# Mutations in a minibinder against a bacterial DUF302 domain-containing protein

Target, a bacterial DUF302 domain-containing protein: MMIKKKSRFDVGATLDRLETILKEKGIKPIARVDHAEAAKSVGMELRPTQVLFFGNPKLGTPLMQRDQMAGLDLPMRVLAWEAEDGSTWLGYHSPQSIVDGLNLQDVTDISNMMTTALDALTENAIKE

Starting binder: ESFLEKLLEEAKGNDDAVKAAFQMMFALFLQGDPDDNKKIRKEIVKVLKKYVKEAKKSGDENSSDIEMAILIIDFLED

Co-folded model of the target and the binder:
Amino acid sequence: MMIKKKSRFDVGATLDRLETILKEKGIKPIARVDHAEAAKSVGMELRPTQVLFFGNPKLGTPLMQRDQMAGLDLPMRVLAWEAEDGSTWLGYHSPQSIVDGLNLQDVTDISNMMTTALDALTENAIKE
Amino acid sequence: ESFLEKLLEEAKGNDDAVKAAFQMMFALFLQGDPDDNKKIRKEIVKVLKKYVKEAKKSGDENSSDIEMAILIIDFLED
């Protein structure tokens, strides 16, 4: 399940703001991928589309301790893209999707913390 | 006297309410203005450490709410 939010900033600015907020909260940005630039490098067109990967091992490690296959879906990531109508959005998969997909046990509190973090951080990134 | 201490005191005895209070504390830190990060971080850690210490005295230190409190403390002190 993907949570989507409309941003008042463009794709680059949305993720620049998210990256700044992450650093201020002690959450390390890990990688940022520009899919539109990758498309351009092979002669193809894609409206602005970028993904930011970030995490904190305090939250991710307990999931992987339950099942290492959770590492396929970690660290957390947020996608930002420009829609056909020119509006900018960001989106992310609910952490509950990892828990449900692997039937992880005794991680509800951690899943809720990750959900809280994604919601709070992305709300700050799209507002003034 | 603090808002966070009052929030947790009202939740005591209800495991779901305690965890909701912890989630609210975590959200307050994450949503807060950077200028307030140091102050709110210290206040949350203080409140949670007191909660964990009290649980140790009463023999409840292995409950899931204590595990959550410790996780938040570790996150904020890192």

All structures and binding effects below were computed, and none has been tested experimentally.

## Trial 1: K19->E

K19->E appeared to impair predicted binding. In the binder's second helix, K19 had formed a salt bridge with target D109. Glutamate hydrogen-bonded to target N112 but put a negative charge beside D109, probably replacing attraction with repulsion. Binder L71 also lost touch with target K58 and L59. The starting design remained the parent sequence.

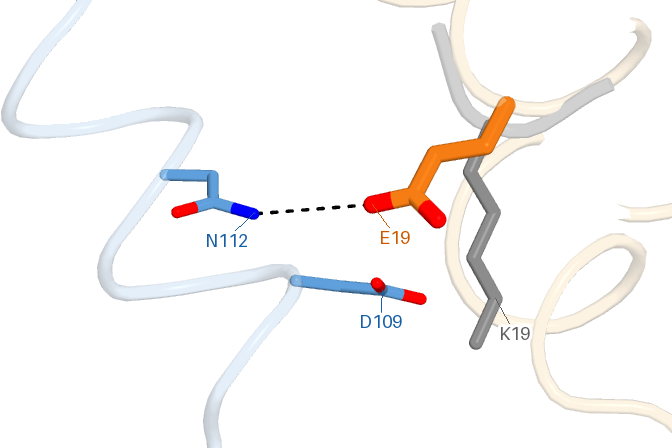
K19->E beside target D109 and N112, with the old side chain in gray, the new one in orange and target residues in blue. Here and below, any dashes link polar atoms that lie close in one sampled model; the text counts only contacts that most of the models share.

## Trial 2: K19->N, M68->I and F75->Q

K19->N, M68->I and F75->Q produced much looser predicted binding than the parent sequence and were dropped. Besides the K19 salt bridge, they altered the fourth helix, where M68 had rested against target D109 and M113, and F75 against target I27 and N56. The variant could not be placed reliably on the target, and no single mutation could be blamed.

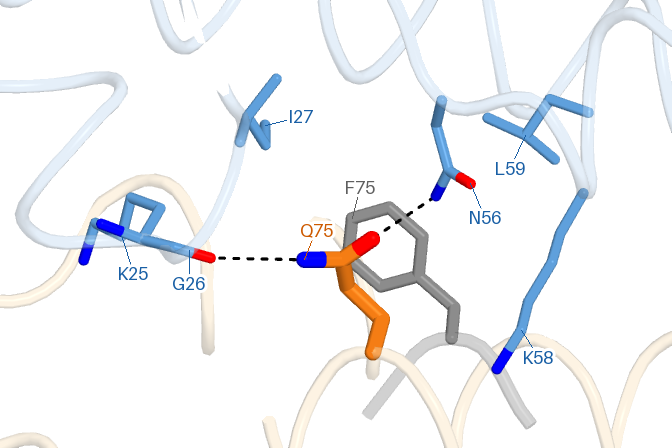
F75->Q with target K25, G26, I27, N56, K58 and L59.

## Trial 3: M68->R

Here M68->R sharply lowered predicted binding and was rejected. Arginine might have paired with target D109, but no dependable model of the complex emerged. Methionine had also covered target M113, a greasy surface that probably suited a charged group poorly.

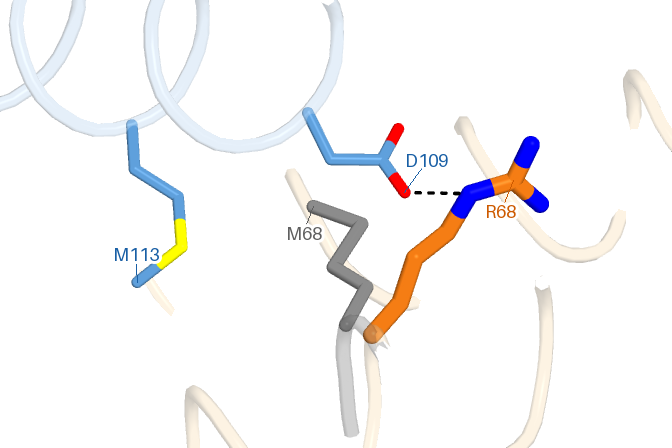
M68->R near target D109 and M113.

## Trial 4: L30->Y, D74->N and D78->F

Relative to the parent sequence, L30->Y, D74->N and D78->F seemed to disfavor complex formation in the model. Y30 kept the leucine's contacts with target K25 and A117 and reached target I27 and L121, but a backbone hydrogen bond to target N124 disappeared. N74 still touched target K58, and the terminal F78 spread across target N56, P57 and K58. Meanwhile, binder L71 lost target K58 and L59. The new contacts brought no net benefit, and the set was discarded.

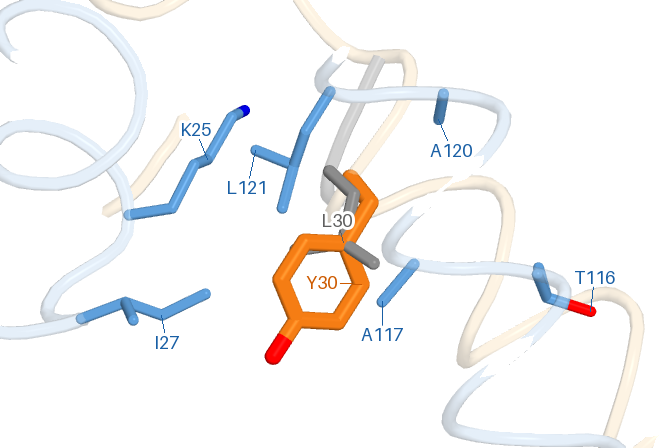
L30->Y among target K25, I27, T116, A117, A120 and L121.

## Trial 5: K19->R

Introduced into the binder, K19->R left the predicted affinity about the same. Arginine preserved the salt bridge with target D109, suggesting that either long, positive side chain could serve. The parent sequence kept lysine.

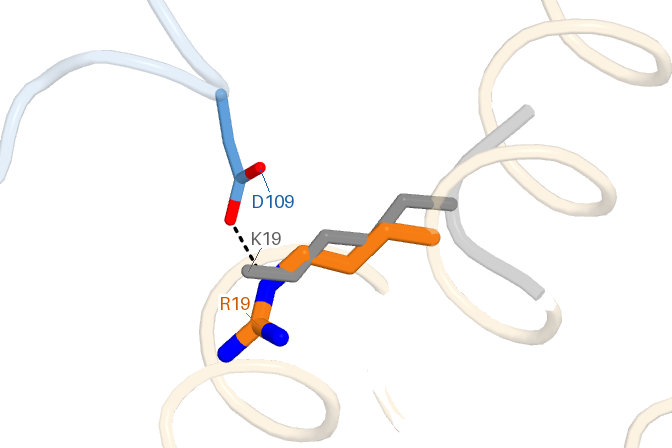
K19->R beside target D109.

## Trial 6: K19->S

K19->S appeared to weaken modeled binding and was not kept. Serine offered target D109 a hydrogen bond in place of the salt bridge. Alongside the glutamate and arginine results, this implied that positive charge mattered here and that polarity alone was insufficient.

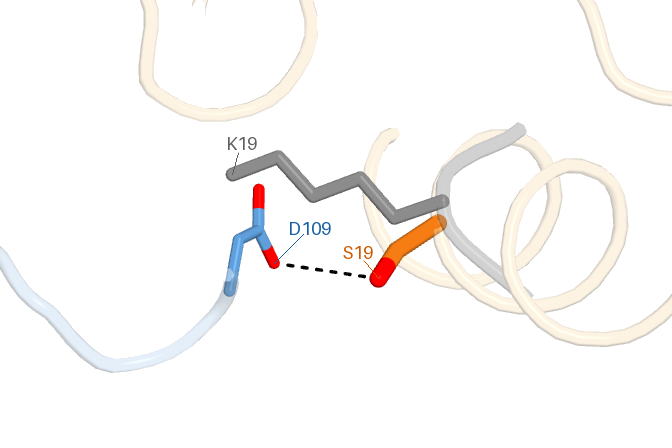
K19->S beside target D109.

## Trial 7: F26->W

F26->W in the binder's second helix produced tighter predicted binding than the parent sequence. Like phenylalanine, tryptophan lay against target M113 and T116, but it also reached target L59 and hydrogen-bonded to the M113 backbone. Its larger ring and NH donor probably explained the gain, even though binder Q23 lost its contact with target M113 and its hydrogen bond to target T116. This variant became the parent sequence.

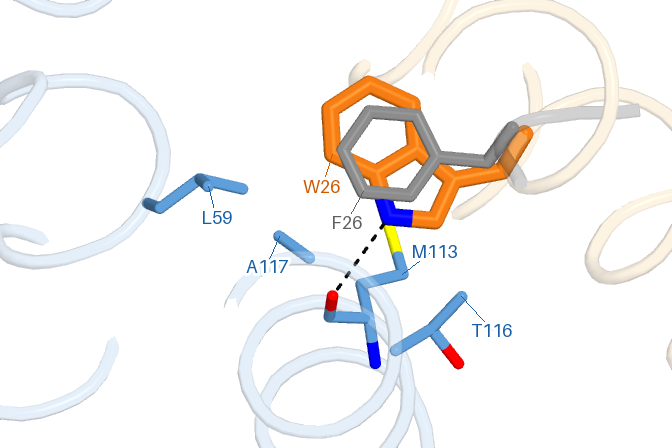
F26->W with target L59, M113, T116 and A117.

## Trial 8: K19->T, W26->F and F29->W

Here K19->T, W26->F and F29->W greatly lowered predicted binding and were dropped. T19 only grazed target D109, while F26 retained target M113 but gave up the backbone hydrogen bond and target L59 and T116. W29 met target K25 just as phenylalanine had. Earlier trials made positions 19 and 26 the likelier causes, although this one did not separate them.

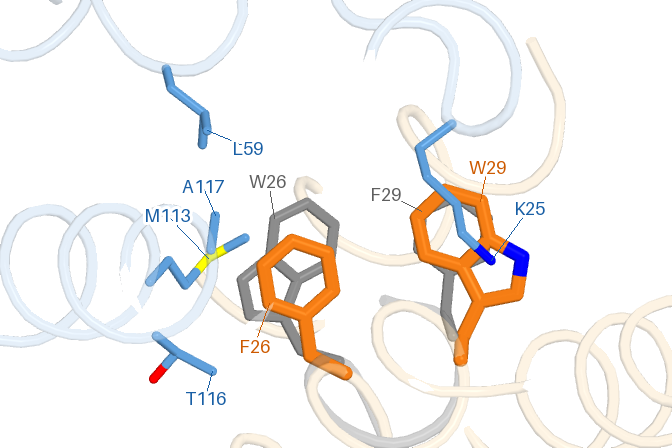
W26->F and F29->W with target K25, L59, M113, T116 and A117.

## Trial 9: Q23->L

Relative to the parent sequence, Q23->L seemed to favor complex formation in the model. In the second helix, glutamine had touched target N112 and hydrogen-bonded to the backbone of target D109. Leucine gave up that bond and settled against both N112 and M113. Nonpolar contact with the target's methionine was apparently worth more, and L23 was carried forward.

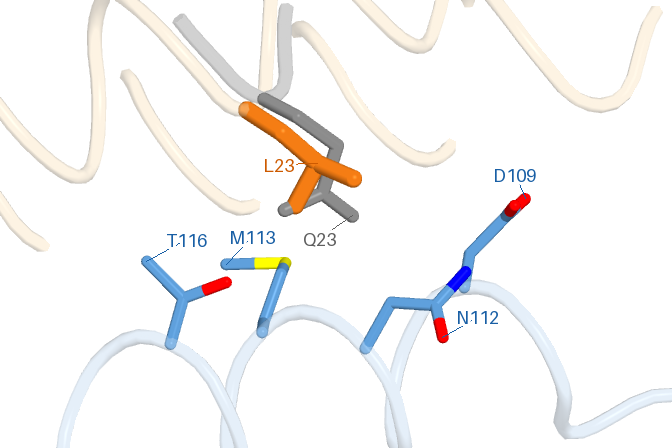
Q23->L with target D109, N112, M113 and T116.

## Trial 10: D60->K

Introduced into the binder, D60->K gave an essentially unchanged predicted affinity. Neither side chain at this loop position made lasting contact with the target, consistent with the charge reversal having little effect. The parent sequence stayed as it was.

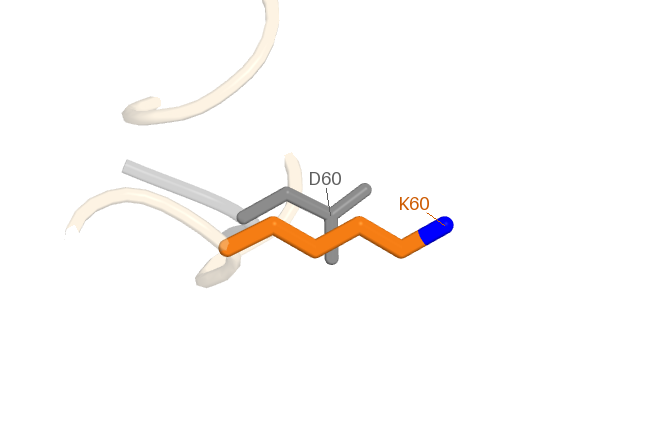
D60->K, with no target residue close enough to be drawn.

## Trial 11: K19->H, F29->D and G32->Q

K19->H, F29->D and G32->Q appeared to impair predicted binding severely and were rejected. K19 had paired with target D109, while F29 and the loop residue G32 had made backbone hydrogen bonds with target K25. Histidine is mostly uncharged, aspartate lacks a ring to lay against K25, and glutamine restricts a backbone more than glycine does. Any of these could have mattered, but the modeled placement was too uncertain to tell.

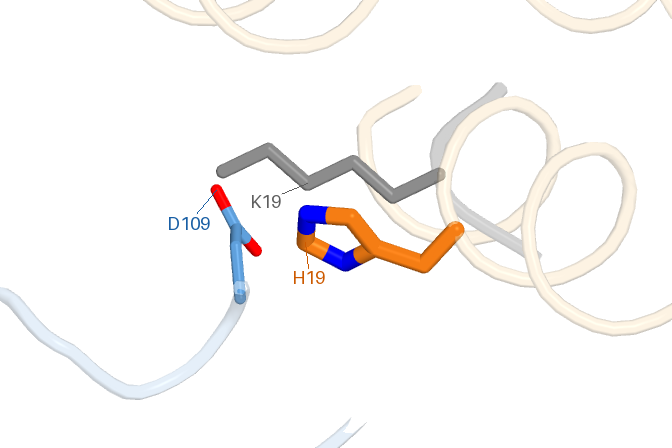
K19->H near target D109, with the variant overlaid on the earlier design's pose.

## Trial 12: F29->W

F29->W in the binder produced predicted binding roughly equivalent to that of the parent sequence. Both aromatic residues leaned against target K25 and made a backbone hydrogen bond with it. A new salt bridge between binder D74 and target K58 brought no evident benefit, and F29 was retained. The result suggested that W29 had not driven the loss in trial 8.

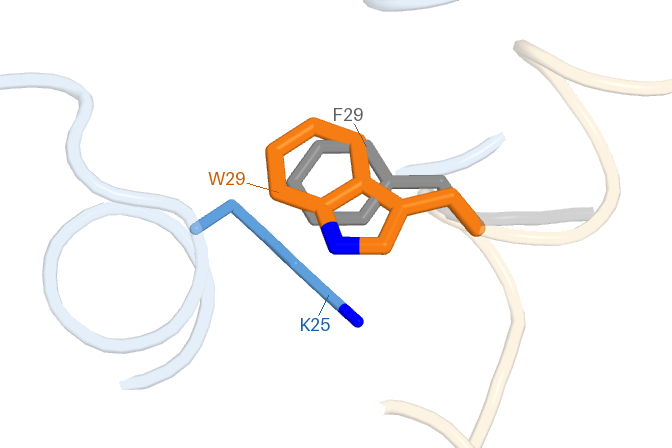
F29->W beside target K25.

## Trial 13: N37->M

Here N37->M lowered predicted binding markedly and was not adopted. In the binder's third helix, N37 had hydrogen-bonded to target K25, which methionine could not be expected to reproduce. The variant had no trustworthy bound arrangement, so whether that bond explained the loss remained unclear.

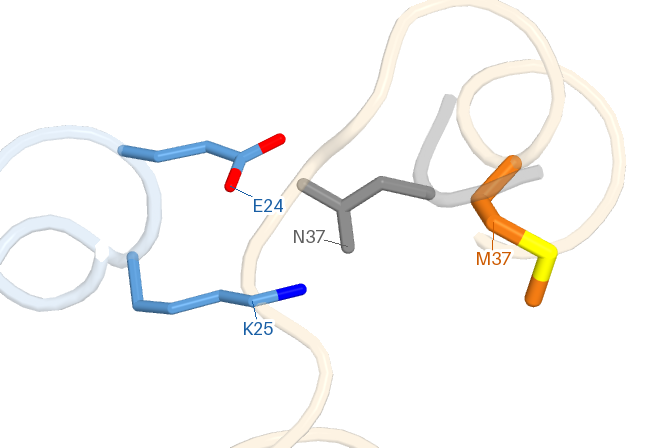
N37->M near target E24 and K25, with the variant overlaid on the earlier design's pose.

## Trial 14: L23->Y

Relative to the parent sequence, L23->Y seemed to strongly disfavor complex formation in the model. Tyrosine hydrogen-bonded to target D109 and N112 but lost the leucine's contact with target M113. As with glutamine, polar bonds appeared to be a poor substitute for covering that methionine. L23 stayed.

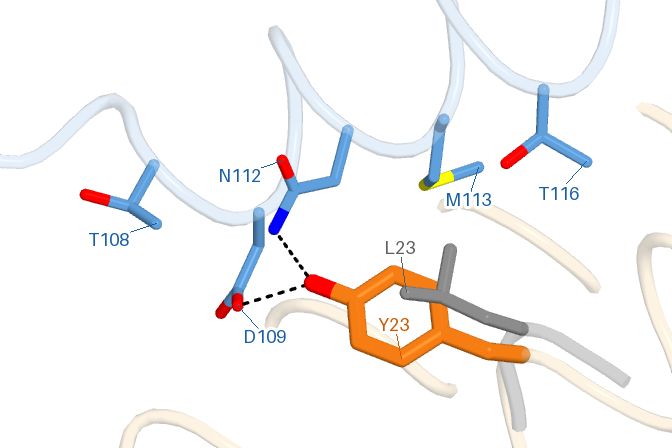
L23->Y with target T108, D109, N112, M113 and T116.

## Trial 15: A27->R, D60->K and E67->K

Introduced into the binder, A27->R, D60->K and E67->K gave an improved predicted affinity. In the second helix, A27 had scarcely reached target T116, whereas arginine lay along it and formed a salt bridge with target D119. Positions 60 and 67 made no persistent target contact before or after. R27 offered the most direct explanation, but it was not tested alone, and the more positive overall charge could have contributed. All three mutations entered the parent sequence.

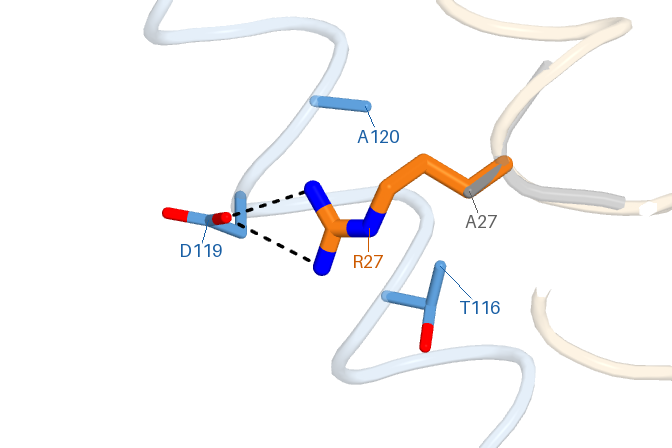
A27->R with target T116, D119 and A120.

## Trial 16: R27->N, L30->F and P34->N

R27->N, L30->F and P34->N appeared to impair predicted binding heavily and were discarded. N27 lost target T116 and D119, and N34, in the third helix, lost the proline's contact with target E24. The binder shifted on the target, with F30 meeting target I27, A117 and L121 where leucine had met T116 and A117. Binder W26, Q31 and N37 also lost interactions. The damage could not be traced to one mutation.

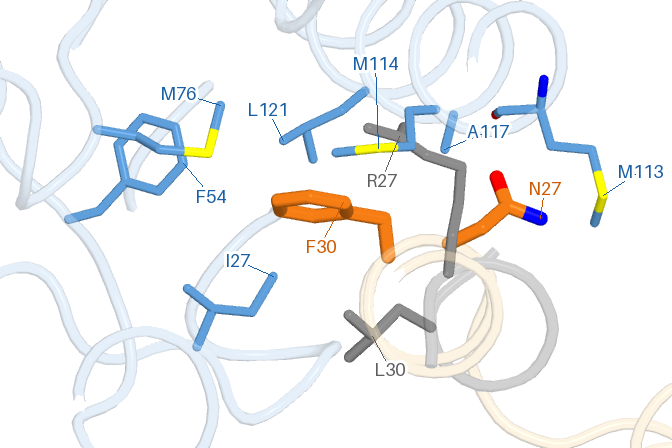
L30->F and R27->N with target residues including I27, M113, A117 and L121, and the old binder overlaid on the new pose.

## Trial 17: N37->M

N37->M, when compared with the current parent sequence, produced about equivalent predicted binding and was not kept. Methionine lay against target K25 instead of hydrogen-bonding to it, and binder L30 gained a backbone hydrogen bond with the same lysine. The contrast with trial 13 suggested that the mutations from trial 15 had made the binder more tolerant, though the contacts did not show how.

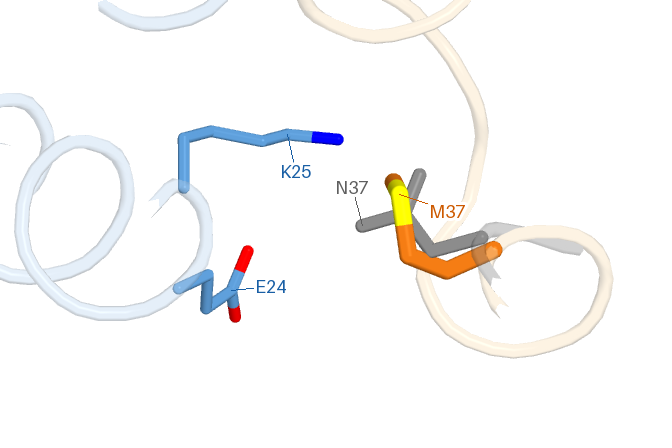
N37->M beside target E24 and K25.

## Trial 18: D78->E

Here D78->E kept predicted binding roughly steady. The terminal aspartate had already touched target K58, and the longer glutamate added a salt bridge. Such a pair at a chain end may be too mobile or exposed to contribute much. D78 was retained.

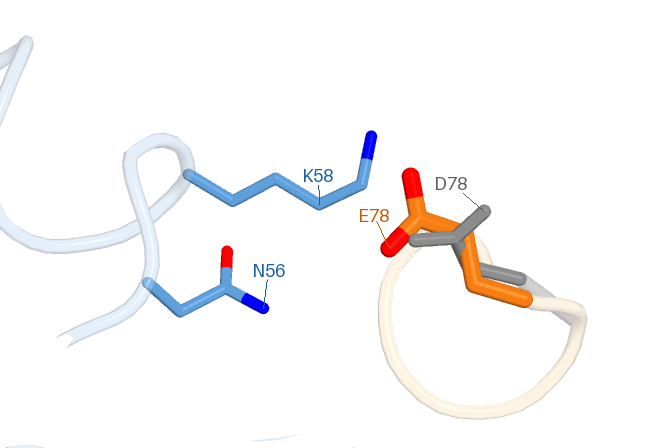
D78->E with target N56 and K58.

## Final design

The best design came from trial 15 and carried Q23->L, F26->W, A27->R, D60->K and E67->K. Its predicted binding was far better than that of the starting binder, and its interface was modeled with confidence.

Final binder: ESFLEKLLEEAKGNDDAVKAAFLMMWRLFLQGDPDDNKKIRKEIVKVLKKYVKEAKKSGKENSSDIKMAILIIDFLED

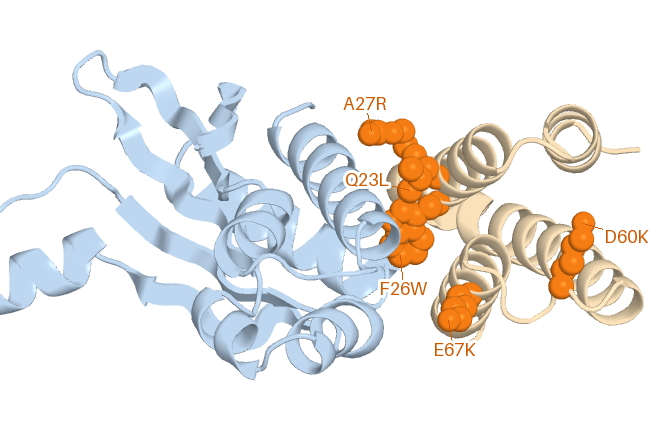
The final complex, with the target in pale blue, the binder in pale orange and side chains that differ from the start as orange spheres.

## What the predictions favored

The predictions favored nonpolar cover over target M113, supplied by binder L23, W26, M68, L71 and I72. Leucine did better than glutamine or tyrosine at position 23, and tryptophan, with its hydrogen bond to the M113 backbone, did better than phenylalanine at 26. Acidic residues on the same target helix suited long, positive partners: lysine or arginine at binder position 19 for D109 and, less certainly, arginine at 27 for D119.

Target K25 was held by backbone hydrogen bonds from binder F29 and G32, an aromatic ring at 29 (phenylalanine or tryptophan), and N37, whose replacement was tolerated in only one background. Binder L71 and F75 covered the region around target I27, N56, K58 and L59, where extra salt bridges to K58 gave no clear gain.

The predictions argued against an acidic or short neutral residue at binder position 19, tyrosine at 23 and arginine at 68. Aromatic residues at 30 also fared poorly, though only in combinations, which left leucine the safer choice beside target T116 and A117.